Engineer: This site on response regulator rcp1, from Planctomycetota, mixes oily and aromatic side chains with charged ones and stretches of loop. A binder has to cover the greasy parts without stranding polar groups away from water.

The target sequence, possibly one domain of the protein, is: MTEQNATVLIVEDDEVDVELVTRGLKKRSLPFGIHAMTDGSTALEFMRRKMPTDEQQRLIVLLDLNMPRMNGHEFLAELRRDESLRKTIVFVLTTSSLEADRSQAYDNNVAGYFVKSNMDGLLDMLGIYADHVEFPSLSSAG

The starting minibinder is: QREREYEAAKARFESFLAKLKALFEKYGIEIPGSEEFEEYLAQVFEAIAAKRGVDFTFEDYLARQ

A model of the two together, with the target as the first chain:
């Protein structure tokens, strides 16, 4: 059996929101490794130099757009420009409901866009992903 | 047997799609009609197949529908 858990990297400057996401994942008993970075540049450095290669291959990024210094759109652009990181799965979790922000995120190949009032939707979707990609439970049910 | 693994991967992927669709309806989330979302779905299918030791692509899935 080749079960390997995904790693969630939270890129969010507000530590309260990091805690809410982290608690939401733990409440659902999701089997993710969790890293949190409060700065986009620090998150990129972590991904490029410090994150183990096996975690990078199964990485999901939860990205806030509204961050100081390097905002989420700038982070996305840098991510997609880097040959080793360009295919990273990114879900946006942000306070912004602006169509311009949504459109720009999808232009940078995000897999989904969630407003923070719908955080439970994102976390439930990660549960569906984990149930079907990370766990072999359906094969045993038959 | 390679074909049995395909059918198992297909069944799991279709369960994922059904649950994802139900989730989007529950939260009023519009299903993206973009190539990027289709690429995400392709990656999900291919990850499911890889976990079963087979290398079927999403194009293979579509061709058999």
């Amino acid at each position: 059996m080749t079960e390997q858990n995904a790693t969630v990297l939270i890129v969010e400057d507000d530590e309260v929101d990091v805690e809410l996401v982290t608690r939401g994942l733990k409440k659902r008993s999701l089997p993710f490794g969790i890293h949190a970075m409060t700065d986009g540049s620090t998150a990129l450095e972590f991904m490029r130099r410090k994150m183990p290669t096996d975690e990078q291959q199964r990485l999901i990024v939860l990205l806030d757009l509204n961050m100081p210094r390097m905002n989420g759109h700038e982070f996305l652009a840098e991510l997609r420009r880097d040959e080793s990181l360009r295919k990273t799965i990114v879900f946006v979790l942000t306070t912004s409901s602006l169509e311009a922000d949504r459109s720009q995120a999808y232009d940078n190949n995000v897999a989904g866009y969630f407003v923070k009032s719908n955080m439970d939707g994102l976390l439930d979707m990660l549960g569906i992903y984990a149930d079907h990609v990370e766990f072999p439970s359906l094969s045993s049910a038959g | 047997q390679r074909e049995r693994e395909y059918e198992a991967a297909k069944a799991r992927f279709e369960s994922f799609l059904a649950k994802l669709k139900a989730l989007f309806e529950k939260y009023g989330i519009e299903i993206p009609g973009s190539e990027e979302f289709e690429e995400y779905l392709a990656q999900v299918f291919e990850a499911i197949a890889a976990k079963r030791g087979v290398d079927f692509t999403f194009e293979d899935y579509l061709a058999r529908q």

Analyst: All structures and binding changes here are computational predictions, not measurements. The binder meets the site with two helices and the loop between them. Each mutant is compared with the reference, the best design so far.

Engineer: In the first helix, binder Arg12 hydrogen-bonds to the backbone of target Asp131 and His132 and lies against His132 and Pro136. Binder Lys26 has no steady contact. What's the verdict on R12F with K26S?

Analyst: Unfavourable, with weaker predicted binding. Neither new residue can be placed reliably. Phenylalanine's side chain cannot make arginine's hydrogen bonds, which is a plausible cause, but the two mutations aren't separated.

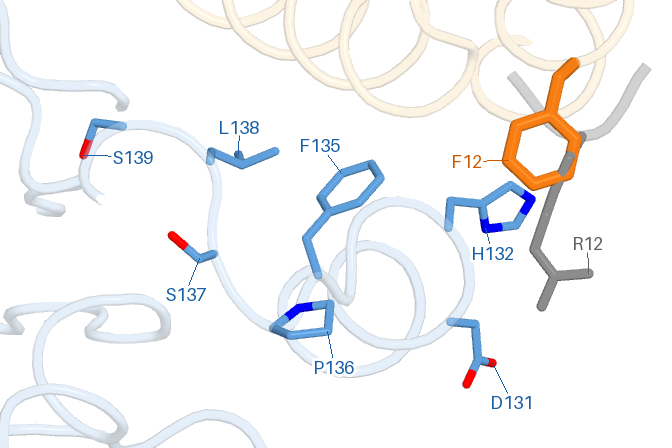
R12F near target Asp131, His132 and Pro136, with the old side chain gray, the new one orange and target residues blue. The close-ups each come from a single predicted structure, whose polar contacts are dashed; the text counts only contacts that most of the models share.

Engineer: Should I expect R12Y alone, replacing that same backbone-bonding arginine, to leave binding intact or change it?

Analyst: Change it, much for the worse, by prediction. The tyrosine's position is uncertain, but one hydroxyl on a rigid ring is probably a poor substitute for several donors on a flexible, charged arm.

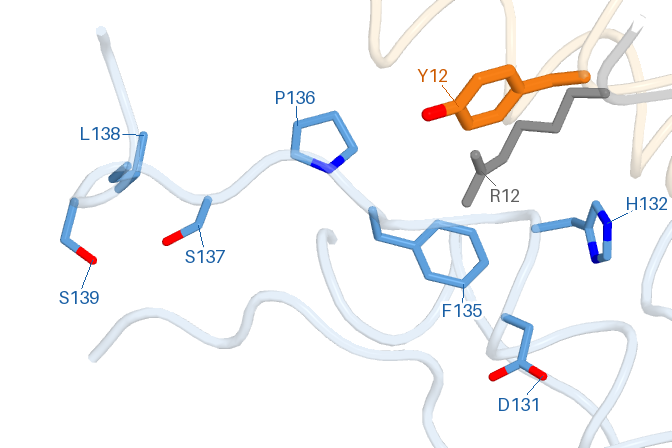
R12Y beside target Asp131, His132 and Pro136.

Engineer: Binder Phe16, a turn along, rests on target Ile128, Tyr129 and His132. Would the F16N mutant outcompete the reference?

Analyst: No, it is predicted to lose heavily. No dependable geometry emerges, though a small polar amide presumably cannot cover the surface that the ring does.

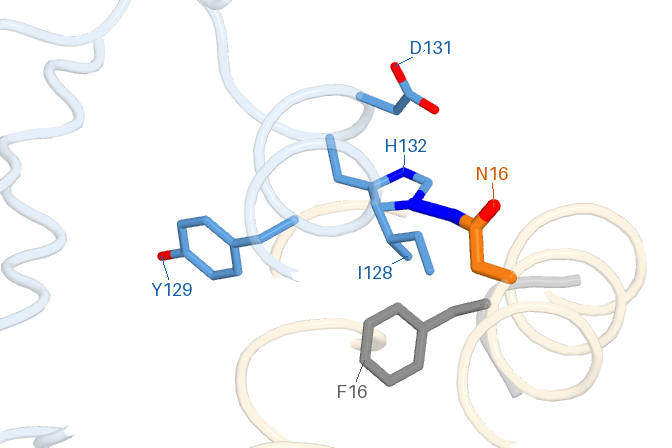
F16N with target Ile128, Tyr129 and His132.

Engineer: Back to binder Arg12 and its bonds to the backbone of target Asp131 and His132. How should R12W be ranked?

Analyst: Probably below the reference in predicted binding. Tryptophan keeps the bond to target His132 and touches Ser139, but drops the bond to Asp131. Elsewhere some contacts form, while binder Pro32 and Tyr40 lose target Tyr106 and Ala111 respectively. The indole's single donor may replace only part of what arginine offers.

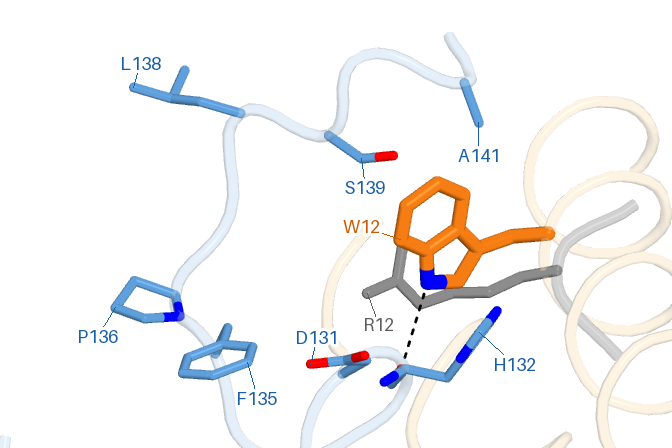
R12W among target Asp131, His132, Pro136 and Ser139.

Engineer: Binder Leu23, in the first helix, sits against target Asp124, Met125 and Ile128. Evaluate the effect of L23Y on affinity.

Analyst: Predicted affinity decreases sharply. There is no trustworthy placement for the tyrosine. My inference is that a space suited to leucine has trouble accepting a longer, flat ring.

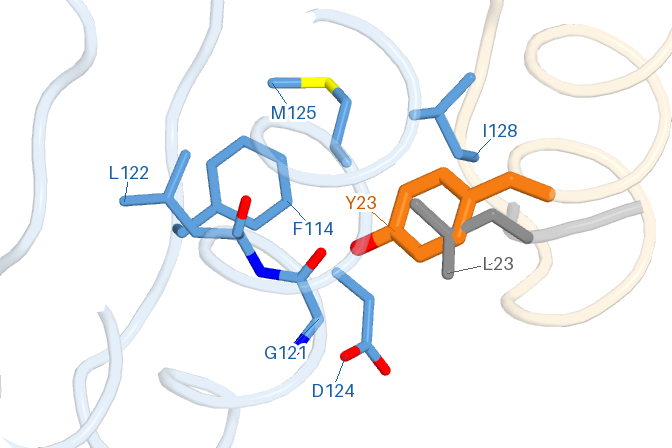
L23Y near target Asp124, Met125 and Ile128.

Engineer: What would you expect if F16R replaced the binder ring lying on target Ile128, Tyr129 and His132?

Analyst: Expect much weaker binding, likely. The new contacts are unresolved. Arginine has size that asparagine lacks, yet both fare badly, suggesting that this patch needs a nonpolar partner.

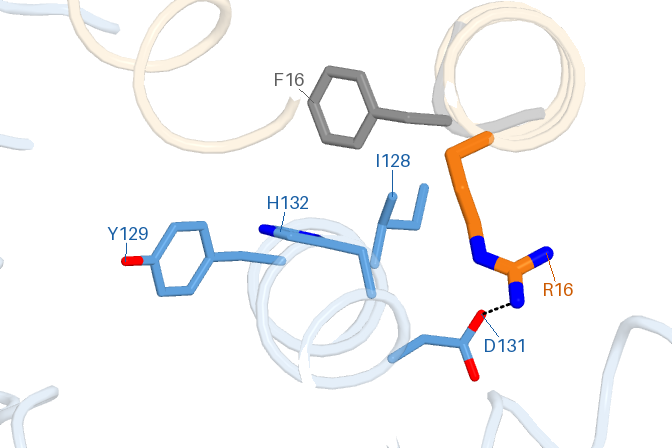
R at binder position 16 in the F16R mutant, with target Ile128, Tyr129 and His132.

Engineer: Binder Ile29, in the loop, contacts target Phe114. Binder Lys51, in the second helix, only grazes target Thr2, Val133 and Glu134. What's the verdict on I29A with K51D?

Analyst: Strongly unfavourable, with far weaker computed binding and no clear position for either residue. Alanine could uncover target Phe114, and aspartate could repel target Glu134. Either or both may be responsible.

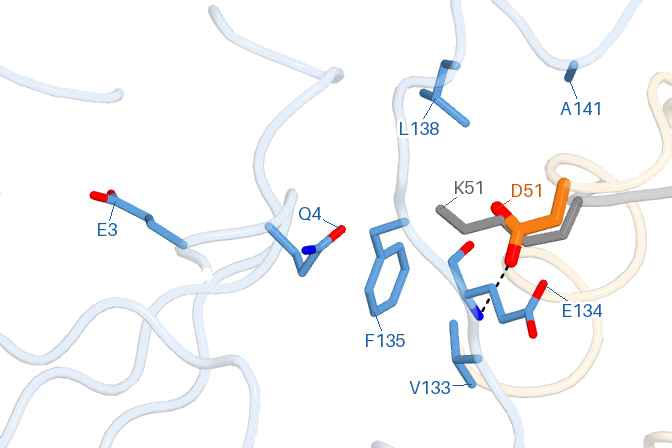
K51D near target Val133, Glu134 and Phe135.

Engineer: Binder Leu23 meets target Asp124, Met125 and Ile128, while binder Ile48, in the second helix, meets target Val133. Should I expect L23F with I48T to leave binding intact?

Analyst: Expect a large change for the worse. Neither side chain is placed with confidence. The result fits the idea that rings crowd position 23, but threonine also removes nonpolar surface, so the blame can't be assigned.

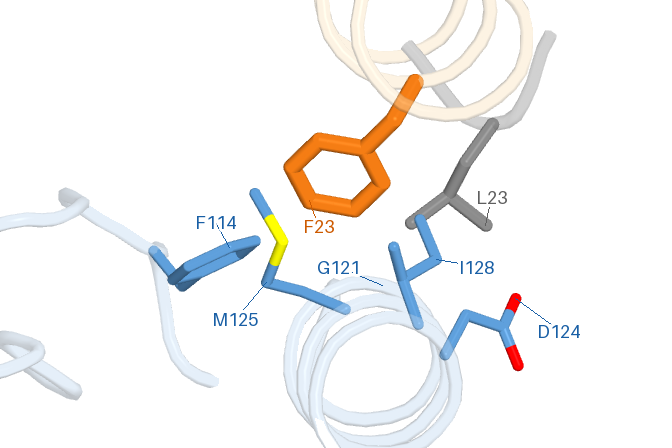
L23F with target Asp124, Met125 and Ile128.

Engineer: Binder Lys19 lies along target Ile128 and His132 from the first helix. Would K19Y outcompete the reference?

Analyst: No, the prediction has it losing by a wide margin, without reliable contacts to explain why. Lysine's slender hydrocarbon stem may fit where a stiff ring cannot.

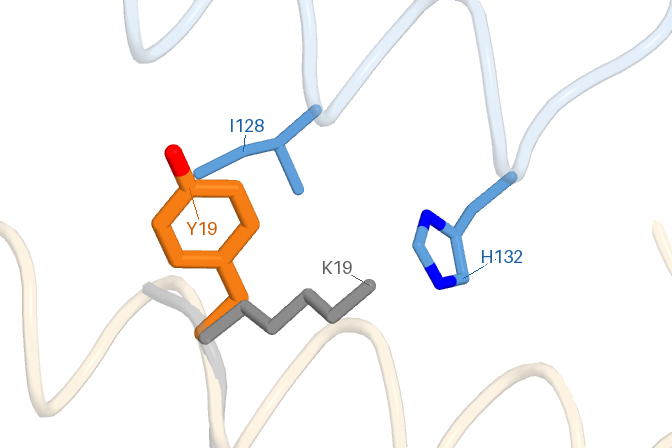
K19Y beside target Ile128 and His132.

Engineer: Binder Gln43, in the second helix, just brushes target Ile89. How should Q43I be ranked?

Analyst: Below the reference in modelled binding. The isoleucine's placement is uncertain and the loss unexplained. A nearby hydrophobic target residue doesn't guarantee a reward for a greasier side chain.

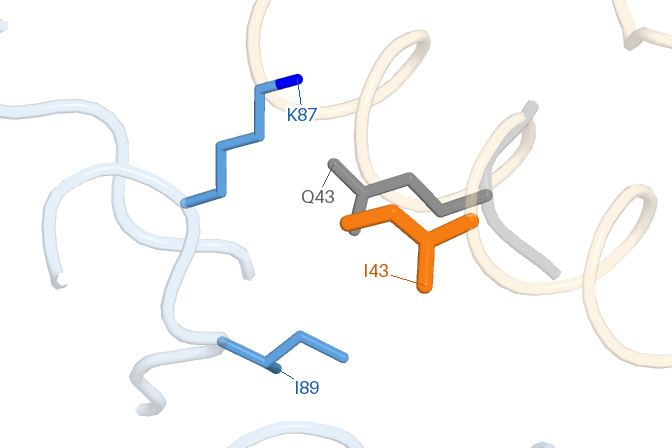
Q43I near target Lys87 and Ile89.

Engineer: Binder Tyr40, on the same helix, contacts target Phe91 and Ala111. Evaluate the effect of Y40F.

Analyst: Predicted affinity increases greatly, and this mutant becomes the reference. Phe40 nestles among target Ile89, Phe91 and Tyr129. Binder Ser34 now touches target Tyr106 and hydrogen-bonds to the backbone of Val110, which binder Glu36 also reaches. Removing the hydroxyl probably lets the ring settle into a hydrophobic cluster without the cost of burying a polar group.

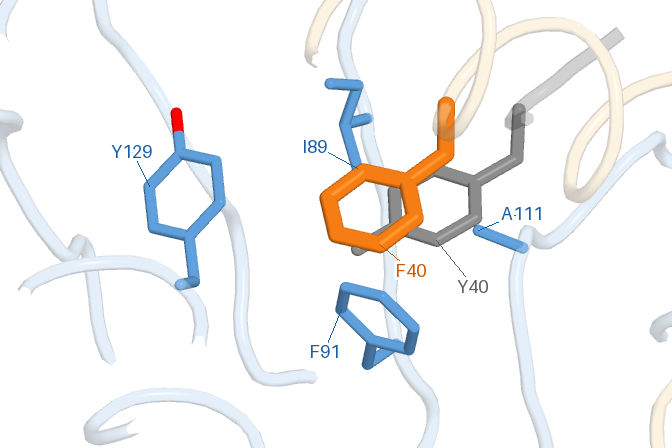
Y40F among target Ile89, Phe91, Ala111 and Tyr129.

Engineer: With Y40F in place, what would you expect from F16Y, adding a hydroxyl to the ring on target Ile128, Tyr129 and His132?

Analyst: Expect weaker binding. Tyrosine keeps those neighbours, but the binder's second helix loses contacts with target Val110, Glu134 and Phe135. Accommodating the hydroxyl may shift the binder, consistent with the other polar replacements here doing poorly.

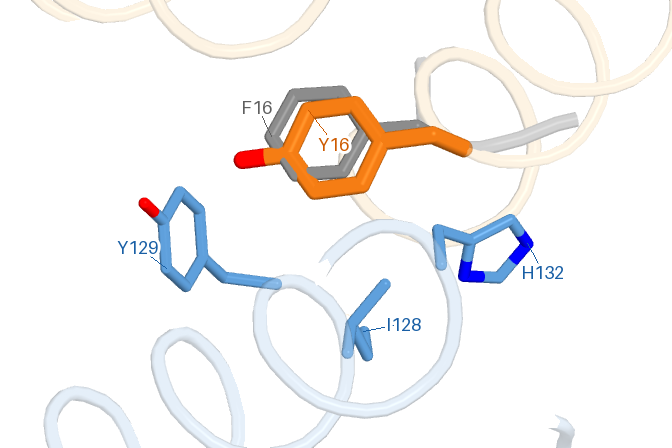
F16Y against target Ile128, Tyr129 and His132.

Engineer: Binder Pro32, in the loop, leans on target Tyr106. What's the verdict on P32T?

Analyst: Neutral. Predicted binding is about unchanged, so the reference keeps proline. Threonine hardly reaches Tyr106, and contacts with target Val133 and Phe135 are lost while others form with Asn118, Gly121 and Glu134. These changes may roughly cancel.

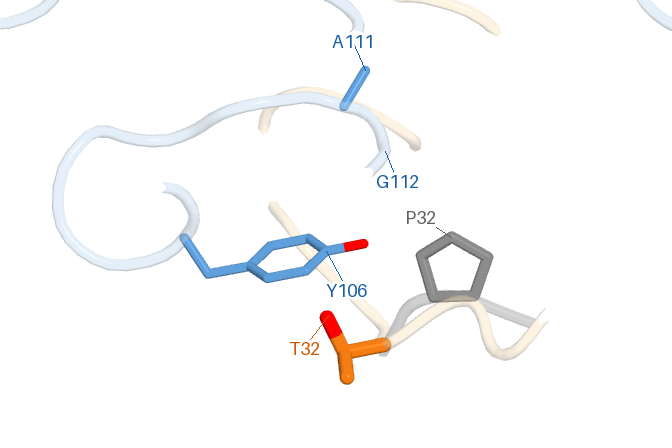
P32T near target Tyr106, Ala111 and Gly112.

Engineer: Binder Ser15, in the first helix, hydrogen-bonds to target His132, and binder Ala47, in the second, touches target Phe135. Should I expect S15D with A47M to leave binding intact or change it?

Analyst: Change it for the better, by prediction, and both join the reference. Asp15 keeps the bond to His132, Met47 reaches target Arg58 and Val133, and binder Lys51 gains a hydrogen bond to the backbone of target Glu134. A carboxylate may be a stronger partner for histidine, and methionine may fill space that alanine leaves empty. Neither can be credited alone.

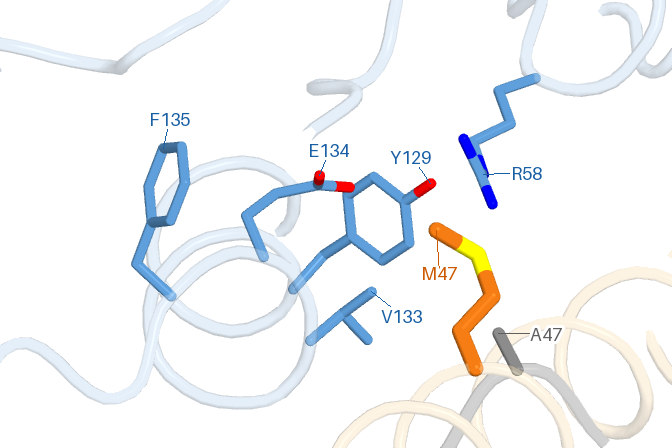
A47M with target Arg58, Val133 and Phe135.

Engineer: Binder Leu20, in the first helix, rests against target Met125. Would L20E outcompete this reference?

Analyst: No, it is expected to lose. Glutamate still touches Met125, while binder Glu36 loses target Val110. A charge beside methionine probably gives up water without gaining a polar partner, so keeping a contact needn't preserve its value.

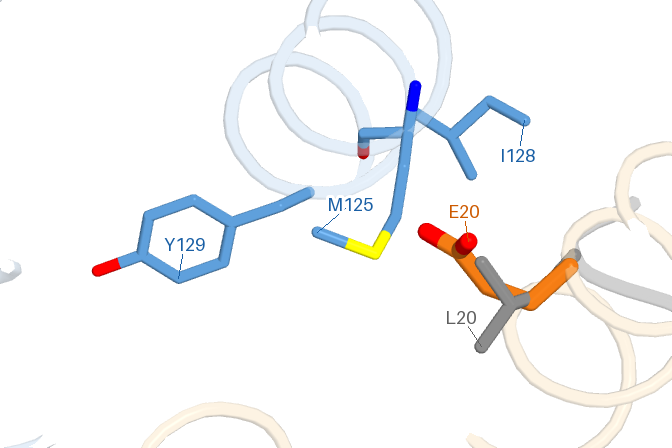
L20E near target Met125, Ile128 and Tyr129.

Engineer: Binder Phe40 sits among target Ile89, Phe91 and Tyr129, and binder Lys51 bonds to the backbone of target Glu134. How should F40L with K51R be ranked?

Analyst: Below the reference in computed binding. Leucine retains only Tyr129, and arginine lies on target Phe135 without the backbone bond. Binder Glu30 also loses its salt bridge to target Arg102, and binder Ile48 leaves target Val133. Leucine may underfill the cluster, though K51R could contribute too.

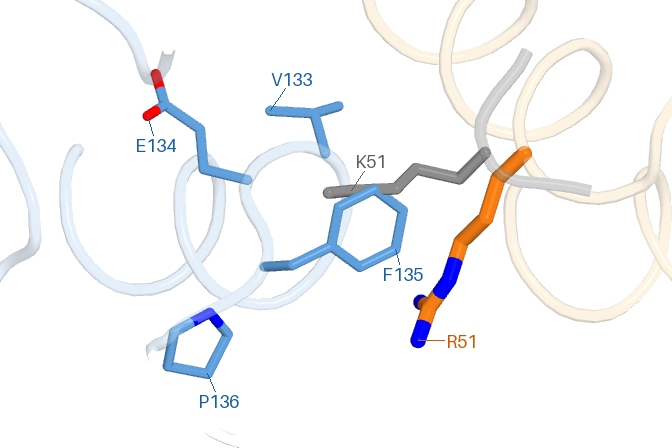
K51R beside target Val133, Glu134 and Phe135.

Engineer: Binder Glu36, early in the second helix, touches target Asn109, Val110 and Ala111. Evaluate the effect of E36N.

Analyst: Modelled affinity increases, and E36N is carried forward. Asn36 keeps those neighbours, adds target Ile89, and hydrogen-bonds to target Arg80 and the backbone of Lys87, Thr88, Val90 and Ala111. The binder backbone at 35 and 36 bonds to target Asn109, while binder Glu39 and Gln43 settle against target Lys87 and Ile89 respectively. Glutamate's side chain only accepts hydrogen bonds. The shorter, neutral amide also donates, which probably suits a niche lined with backbone groups.

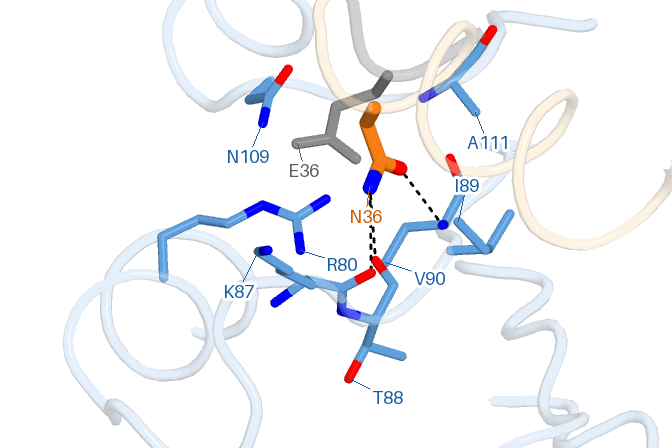
E36N among target Arg80, Lys87, Thr88, Val90, Asn109 and Ala111.

Engineer: Binder Asn36 holds that network, and binder Val44, two turns on, touches target Tyr129. What would you expect from N36V with V44M?

Analyst: Expect far weaker binding. Val36 keeps only a contact with target Asn109, and the hydrogen bonds at that position vanish. Met44 spreads over target Tyr129, His132 and Val133. Losing the polar network seems the likelier cause, but methionine's effect isn't isolated.

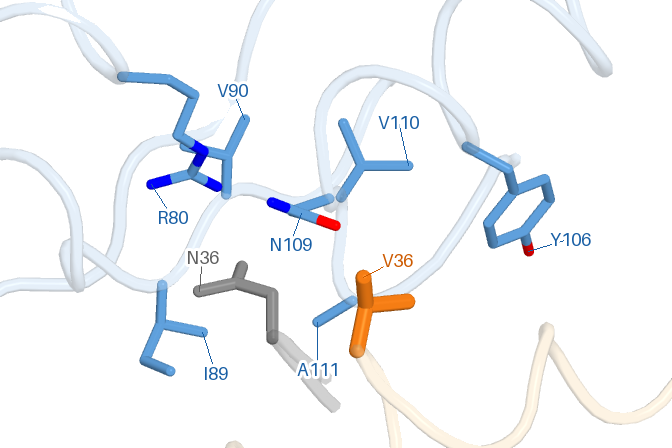
N36V near target Arg80, Val90, Asn109 and Ala111.

Engineer: Binder Arg12 now has a salt bridge to target Glu134 as well as its bonds to the Asp131 and His132 backbone. Binder Val44 still meets target Tyr129. What's the verdict on R12N with V44L?

Analyst: Unfavourable, with weaker predicted binding. Asn12 keeps the His132 backbone bond and touches target Ser137, but loses the Asp131 bond and the salt bridge. Leu44 adds target Val133. Asparagine probably lacks the reach and charge needed, although a bulkier residue at 44 could also cost something.

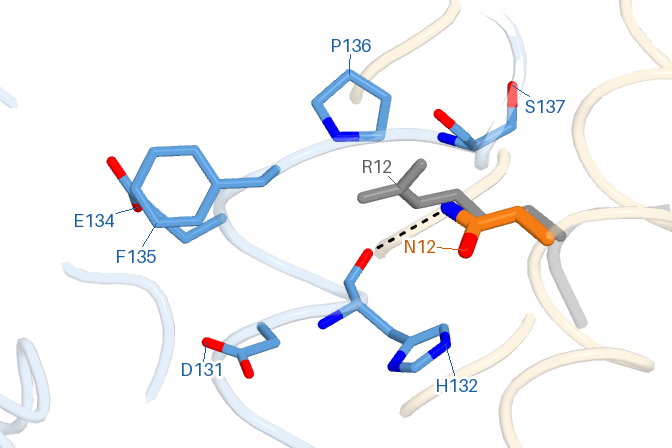
R12N with target Asp131, His132, Glu134 and Ser137.

Engineer: Which design is best overall?

Analyst: The one carrying S15D, E36N, Y40F and A47M. It is predicted to bind far better than the start, with a confidently modelled interface. Its sequence is: QREREYEAAKARFEDFLAKLKALFEKYGIEIPGSENFEEFLAQVFEMIAAKRGVDFTFEDYLARQ

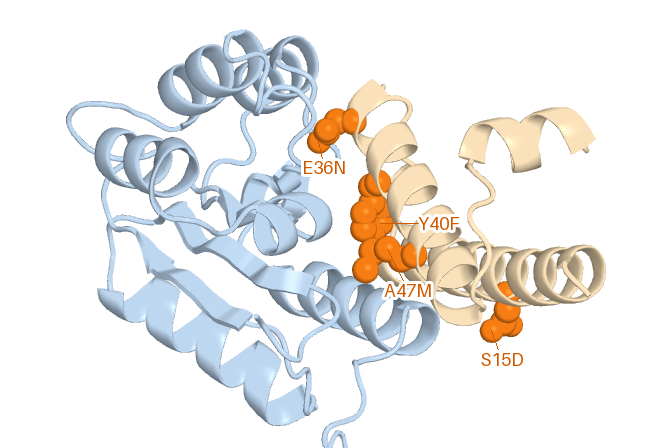
The whole final complex, with the target pale blue, the binder pale orange and side chains that differ from the start as orange spheres.

Engineer: So what does this target want from a binder?

Analyst: The predictions favour a closely fitted nonpolar centre. That means binder Phe16 on target Ile128, Tyr129 and His132, and binder Phe40 among target Ile89, Phe91 and Tyr129, both without a hydroxyl. Leucines at binder positions 20 and 23 cover target Met125, with binder Lys19 alongside.

Around that centre they favour side chains that hydrogen-bond to the target's backbone: a long, positive arginine at binder position 12 and a short, neutral asparagine at 36. Binder Asp15 and Met47 are favoured as a pair, and position 32 tolerates threonine.

They argue against rings at binder positions 12, 19 and 23, polar groups at 16, a negative charge at 20 and isoleucine at 43. Smaller side chains at 29, 40 and 48, larger ones at 44 and valine at 36 also look risky, though that evidence comes only from double mutants.